# Swapping side chains on a minibinder for ribonuclease VapC

The starting design is a 78-residue helical minibinder set against the bacterial ribonuclease VapC.

Target: MVALLDVNVLVALFDGAHIHHESAHYWFGRRRDAGWATCPLTENGFVRVISSAAYPGRRTTVSDAIDRLRAFSQSGGHVFWEDSVSLRDAALVDPGRIGGAPRVTNVYLLALALRRGGRLATFDRKISRSAVAGAEARHLALIEP

Starting design: MSIVDALEDLVALYKAKAPAAEIRARFERHIGEVPERDRPLLEQLMRIAELDPKSPSQRGYMIFVLQDAIFQVRKAEQ

A model of the two together, with the target as the first chain:
Amino acid sequence: MVALLDVNVLVALFDGAHIHHESAHYWFGRRRDAGWATCPLTENGFVRVISSAAYPGRRTTVSDAIDRLRAFSQSGGHVFWEDSVSLRDAALVDPGRIGGAPRVTNVYLLALALRRGGRLATFDRKISRSAVAGAEARHLALIEP
Amino acid sequence: MSIVDALEDLVALYKAKAPAAEIRARFERHIGEVPERDRPLLEQLMRIAELDPKSPSQRGYMIFVLQDAIFQVRKAEQ
């Protein structure tokens, strides 16, 4: 099952000083052969986070972050998922079950992963799975830190 | 030996499809030969290399990981 990598997983993989760096590589290395995905939100989010002046780890420039992401996408097993879902789709997303603003992006990413027949890989345990119609535990890969 | 030279040598071994035992021995040798400040990087990379040594895609993955480490080291030197 192809895994969409959340921004926090991408950041952990790329920053050797990240507290979850080795656990991210442990999880990813054992599962990368099944395929892994990025989408516009996760790519943009990764670049913005790791290049931010506020980033506490080994910060990188916008240009370098994009170049490193490109090299990663060429290392094998990568697929790019276009934005093909909308939070407005009442058959897919129940707005009343999202829970709050911090959870909006994770609900979107889970919905995209479900539509693509894959799963969302993340360190974040606070995902409102019930907000996504048909989402089950198997559609989430919660990475142990 | 410089850390970049060590990392490039390891990339070359993966590209040449060297046996896992040879790659491990070369990691260990380079750890002993690079400046003390650079040893933790090689030790971390060796731990990553050994997490799933039998994966069909492990070679391509480690080439990326090592080349990314070279990139970061060279940027830090500027």

The binder's third helix lies by target His21, Glu22 and His25, and the following loop by Arg30 and Asp33. Its fourth helix runs from target Arg32 past Phe14 and Phe72 to Arg68 and Asp64.

All structures here are computer models, and every effect on binding is predicted from them, not measured. Each variant is compared with the working design, the best so far.

## 1. S57N

Problem: Binder Ser57 hydrogen-bonds to target Arg32 and Asp33. What does asparagine do here?

Solution: Predicted binding is about unchanged. Asn57 keeps the Asp33 bond and meets target Gly76, while binder Gln58 bonds to Arg32 instead, perhaps compensating. Ser57 stays.

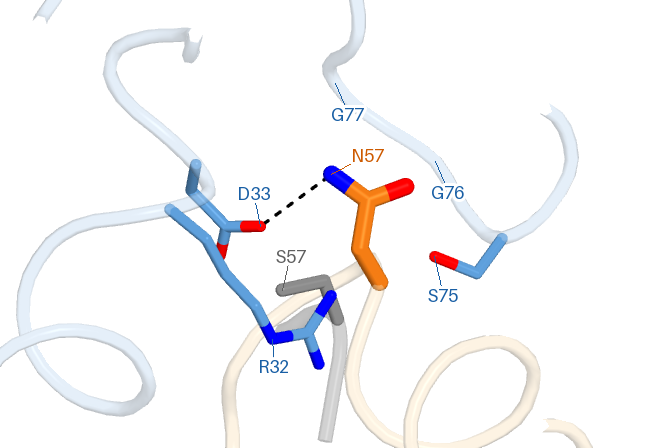
S57N near target Arg32, Asp33 and Gly76, with the old side chain gray, the new one orange and target residues blue. Dashes in these pictures mark polar contacts in a single prediction; some don't hold up in repeat predictions, and the text doesn't count them.

## 2. Q44N

Problem: Binder Gln44 hydrogen-bonds to the target's Gly16 backbone and rests against His21 and Glu22. Does a shorter amide matter?

Solution: The variant is a poorer predicted binder. Asn44 touches only Glu22, probably falling short of Gly16.

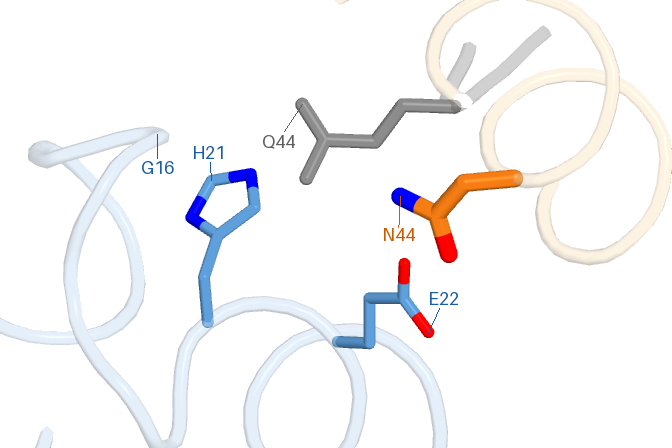
Q44N with target Gly16, His21 and Glu22.

## 3. Y14R

Problem: Binder Tyr14, in the first helix, has no lasting contact with the target. What happens with arginine?

Solution: The swap is computed to be favorable and joins the working design. Arg14 makes no lasting contact either, so the interface offers no explanation.

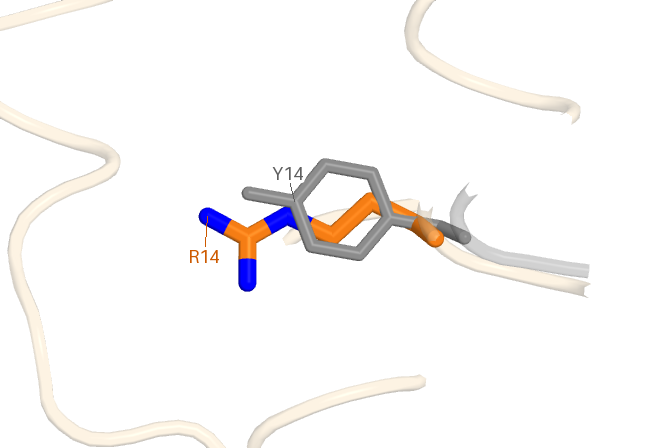
Y14R, with no target residue near enough to draw.

## 4. Q72L

Problem: Binder Gln72 lies against target Arg68. How does leucine compare?

Solution: The predicted effect is positive, and Leu72 is kept. It also lies against Arg68, where a nonpolar side chain may better suit the hydrocarbon part of the arginine.

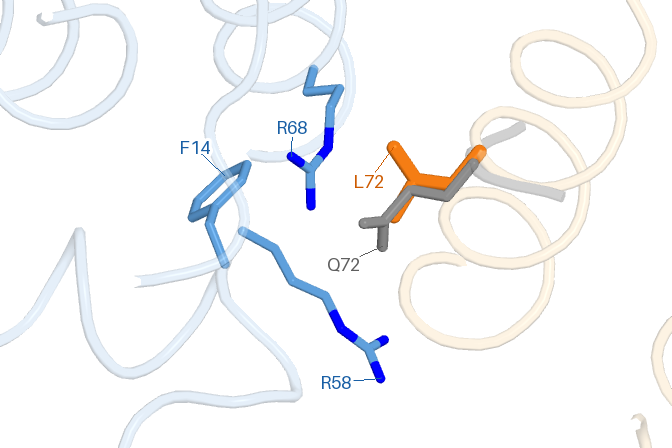
Q72L with target Phe14, Arg58 and Arg68.

## 5. Y61R

Problem: Binder Tyr61 hydrogen-bonds to target His25 and sits among Phe28, Gly29, Arg32 and Phe72. What follows from arginine here?

Solution: This is a much poorer predicted binder. Arg61 touches only His25 and Gly29, and binder Ser55 and Ser57 lose bonds to target Asp33 and Arg32. The ring likely fills this site better than a flexible chain bringing positive charge near Arg32.

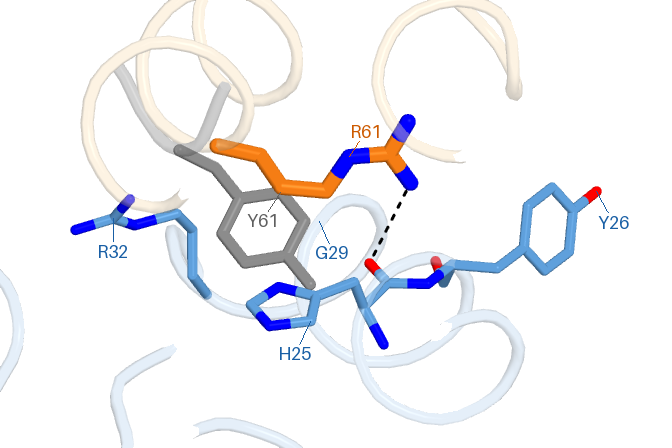
Y61R with target His25, Tyr26, Gly29 and Arg32, the old binder superimposed on the new pose.

## 6. G60S

Problem: Binder Gly60 only grazes target Ser75. What does a small polar side chain change?

Solution: The computed effect is neutral, and glycine stays. Ser60 is just as marginal a contact, although binder Ser57 gains a bond to target Asp33.

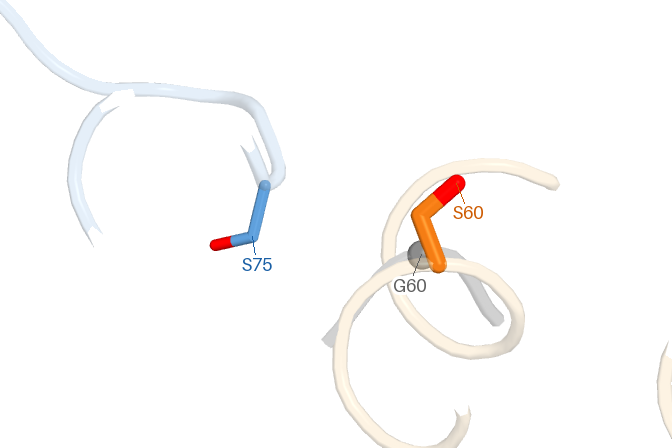
G60S beside target Ser75.

## 7. Q44H/I48L/F64Q/L72V

Problem: Binder Gln44 meets target Gly16 and His21, while Ile48 meets Glu22 and His25. Binder Phe64 nestles among target Phe14, Ala71, Phe72 and Ser75, and Leu72 touches Arg68. What if all four change?

Solution: The combination is computed to be strongly unfavorable, and the model cannot place the binder reliably. Losing the Phe64 ring may contribute, but no swap can be singled out.

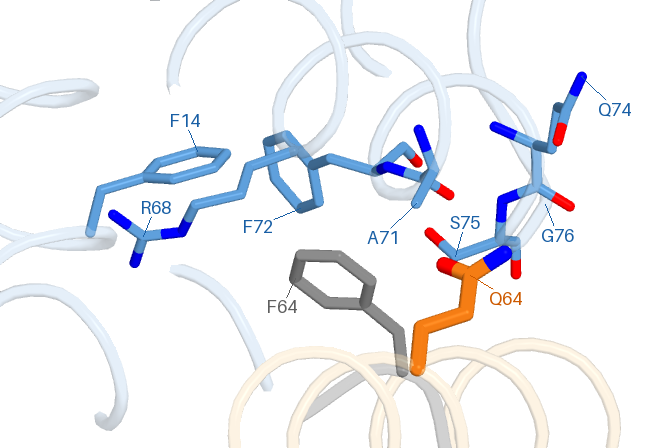
F64Q near target Phe14, Ala71, Phe72 and Ser75, the variant superimposed on the earlier pose.

## 8. F64D

Problem: Binder Phe64 occupies the patch formed by target Phe14, Ala71, Phe72 and Ser75. How does aspartate fare there?

Solution: The predicted effect is negative. Asp64 still touches target Phe72, forms a salt bridge with Arg32 and hydrogen-bonds to Ser75, while binder Glu50 pairs with target Arg30. These polar gains apparently cannot replace nonpolar packing on Phe14 and Ala71.

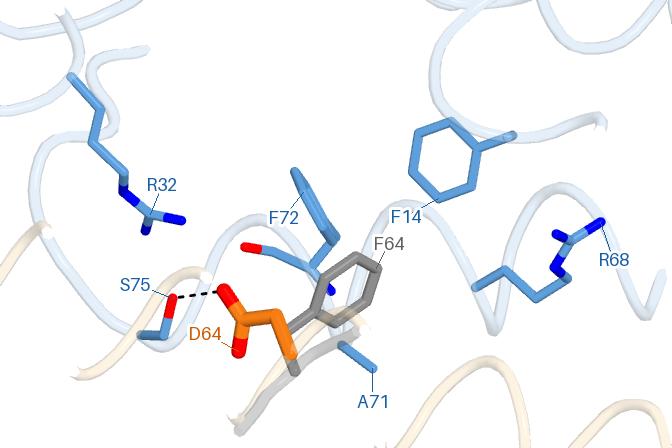
F64D with target Phe14, Arg32, Ala71, Phe72 and Ser75.

## 9. Q44Y/G60Y/F64A/D68E

Problem: Binder Gln44 bonds to target Gly16, Gly60 skims Ser75, Phe64 covers the Phe14 patch, and Asp68 pairs with Arg68. What comes of swapping them together?

Solution: The result is a far poorer predicted binder, with no dependable placement on the target. Added bulk and a vacated nonpolar patch are possible causes that this variant cannot separate.

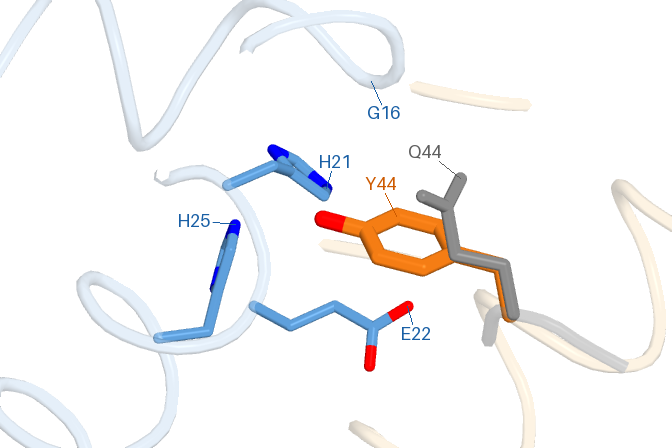
Q44Y near target Gly16, His21, Glu22 and His25, the variant superimposed on the earlier pose.

## 10. D68E

Problem: Binder Asp68 forms a salt bridge with target Arg68. What does the same charge do on a longer side chain?

Solution: The predicted effect is strongly negative. Glu68 keeps the bridge and reaches target Phe14, while binder Tyr61 loses touch with target Phe72. The extra length may disturb nearby packing, though these small changes hardly explain so large a drop.

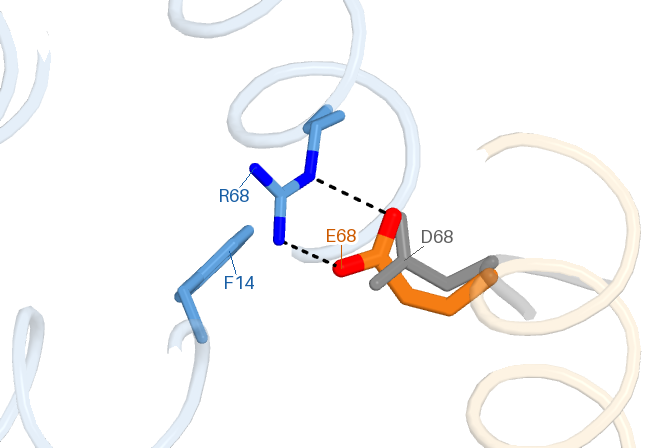
D68E with target Phe14 and Arg68.

## 11. Q44R

Problem: Binder Gln44 bonds to the target's Gly16 backbone and leans on His21. How does arginine compare?

Solution: Predicted binding holds about level, and Gln44 stays. Arg44 contacts both residues and hydrogen-bonds to His21, which suggests that reach matters more than the particular bond.

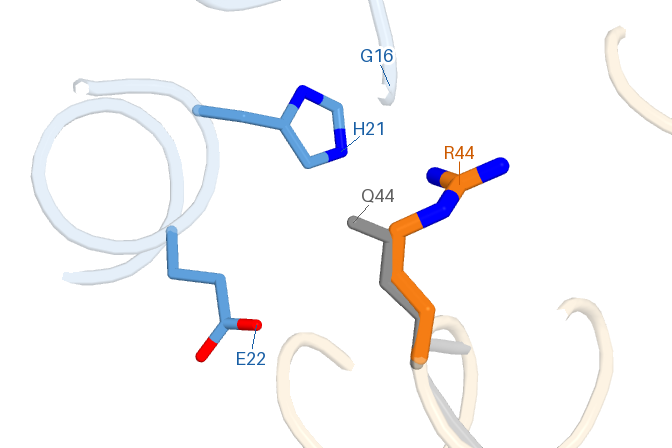
Q44R with target Gly16, His21 and Glu22.

## 12. F71N

Problem: Binder Phe71 lies across target Asp64 and Arg68. What does asparagine do on this charged surface?

Solution: The swap is computed to be unfavorable. Asn71 holds no lasting contact, probably being too small, and a new bond from binder Gln58 to target Asp33 does not make up the loss.

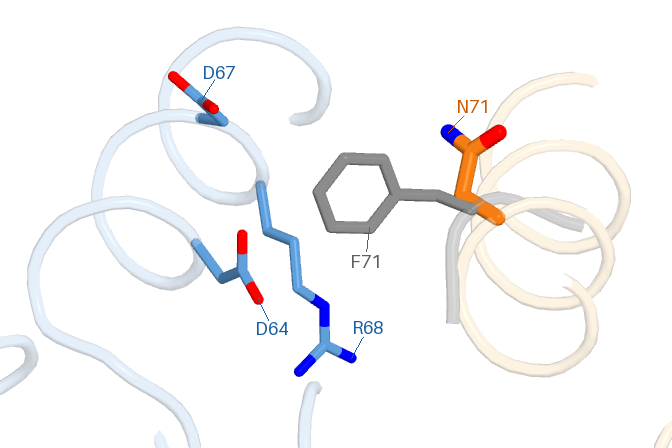
F71N with target Asp64, Asp67 and Arg68.

## 13. F71I

Problem: What if binder Phe71, against target Asp64 and Arg68, becomes the nonpolar isoleucine?

Solution: This variant is also a poorer predicted binder. Ile71 loses both contacts, so the ring's reach and flat face seem to matter beyond hydrophobicity.

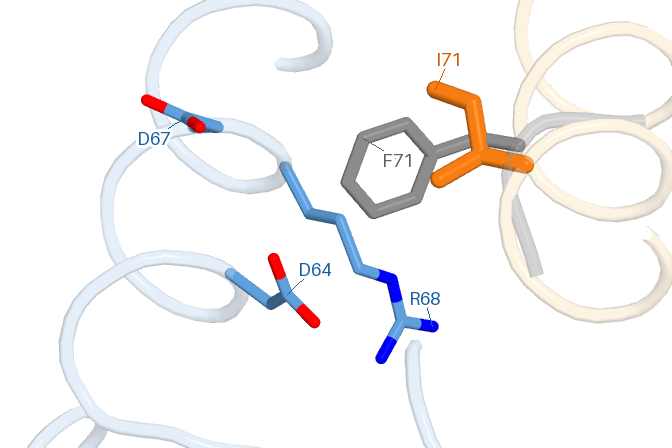
F71I with target Asp64, Asp67 and Arg68.

## 14. I48F

Problem: Binder Ile48 sits against target Glu22 and His25. What does an aromatic ring change?

Solution: The predicted effect is negative. Phe48 keeps His25 but trades Glu22 for His21, and its bulk may fit less well against this target helix.

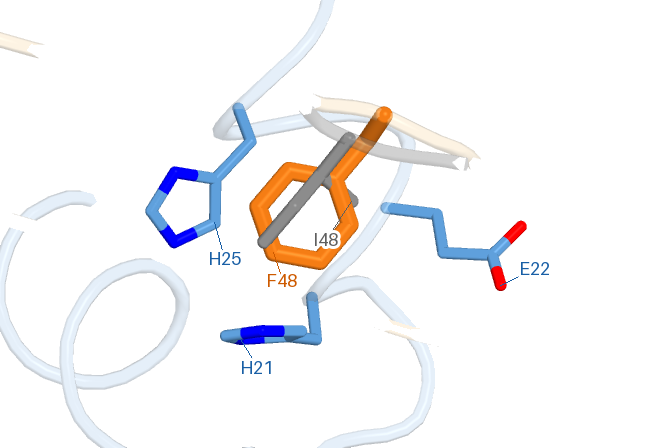
I48F with target His21, Glu22 and His25.

## 15. Q44N

Problem: Binder Gln44 still meets target Gly16 and His21. How does asparagine fare now that the binder carries Arg14 and Leu72?

Solution: Again it is computed to be unfavorable. Asn44 bonds to His21 but misses Gly16, consistent with too short a reach. Binder Ser57 and Gln58 gain bonds to target Asp33, and Gln58 loses one to the Gly29 backbone.

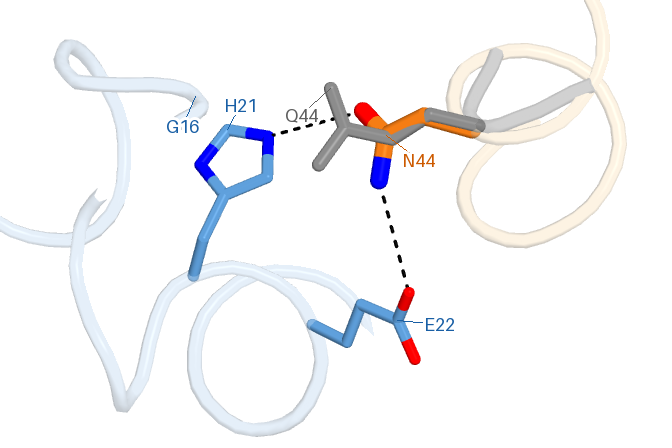
Q44N with target Gly16, His21 and Glu22.

## 16. M46R/A49Q/L51W/D52E

Problem: In the working design, binder Met46 and Ala49 in the third helix, and Leu51 and Asp52 in the loop, make no lasting target contact. What does replacing all four do?

Solution: The variant is a better predicted binder and becomes the working design. Of the new residues, only Trp51 settles on the target, against Gly29 and Arg30. Binder Gln58 gains a bond to target Asp33, while Tyr61 leaves Phe72. A broad ring may suit the surface exposed at a glycine, but the credit belongs to the set.

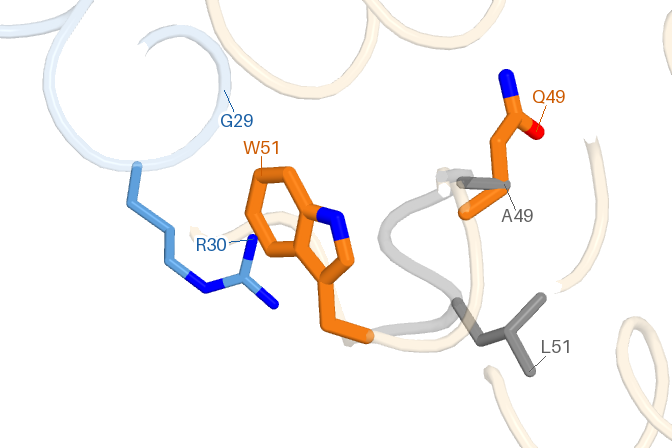
L51W and A49Q with target Gly29 and Arg30.

## 17. K75R

Problem: Binder Lys75 forms a salt bridge with target Asp64. Does the kind of positive side chain matter?

Solution: The computed effect is essentially nil, and Lys75 stays. Arg75 makes the same bridge, so either long, basic residue appears to serve.

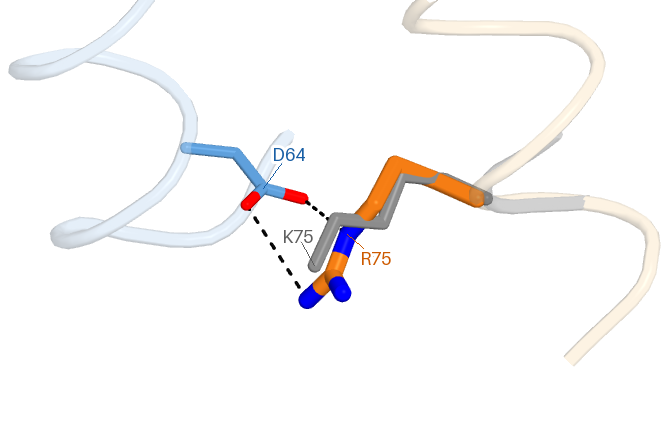
K75R beside target Asp64.

## What this target wants

The best design carries Y14R/M46R/A49Q/L51W/D52E/Q72L. It is a far better predicted binder than the start, with a confidently modelled interface.

Final design: MSIVDALEDLVALRKAKAPAAEIRARFERHIGEVPERDRPLLEQLRRIQEWEPKSPSQRGYMIFVLQDAIFLVRKAEQ

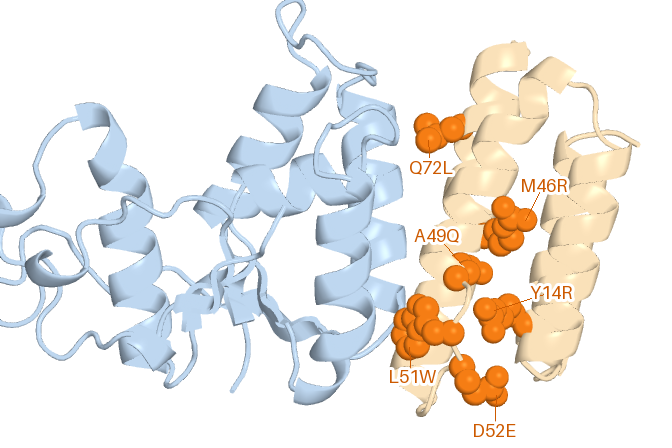
The final complex, with the target pale blue, the binder pale orange and side chains that differ from the start as orange spheres.

The predictions favor aromatic rings along the binder's fourth helix: Tyr61 by target His25, Phe28 and Arg32, Phe64 on the Phe14 and Phe72 patch, and Phe71 across Asp64 and Arg68. Beside target Arg68 they favor the short acid Asp68 and nonpolar Leu72, and opposite target Asp64 either lysine or arginine at binder position 75.

Elsewhere on the binder, they favor a long polar residue at 44 to reach target Gly16, and isoleucine over phenylalanine at 48. Ser55, Ser57 and Gln58 supply hydrogen bonds around target Arg32 and Asp33. Trp51 is supported only as part of a group, and the predicted benefit of Arg14 remains unexplained.

The models argue against replacing the three fourth-helix rings with the charged or smaller residues tried, shortening Gln44, or lengthening Asp68 even with its charge intact.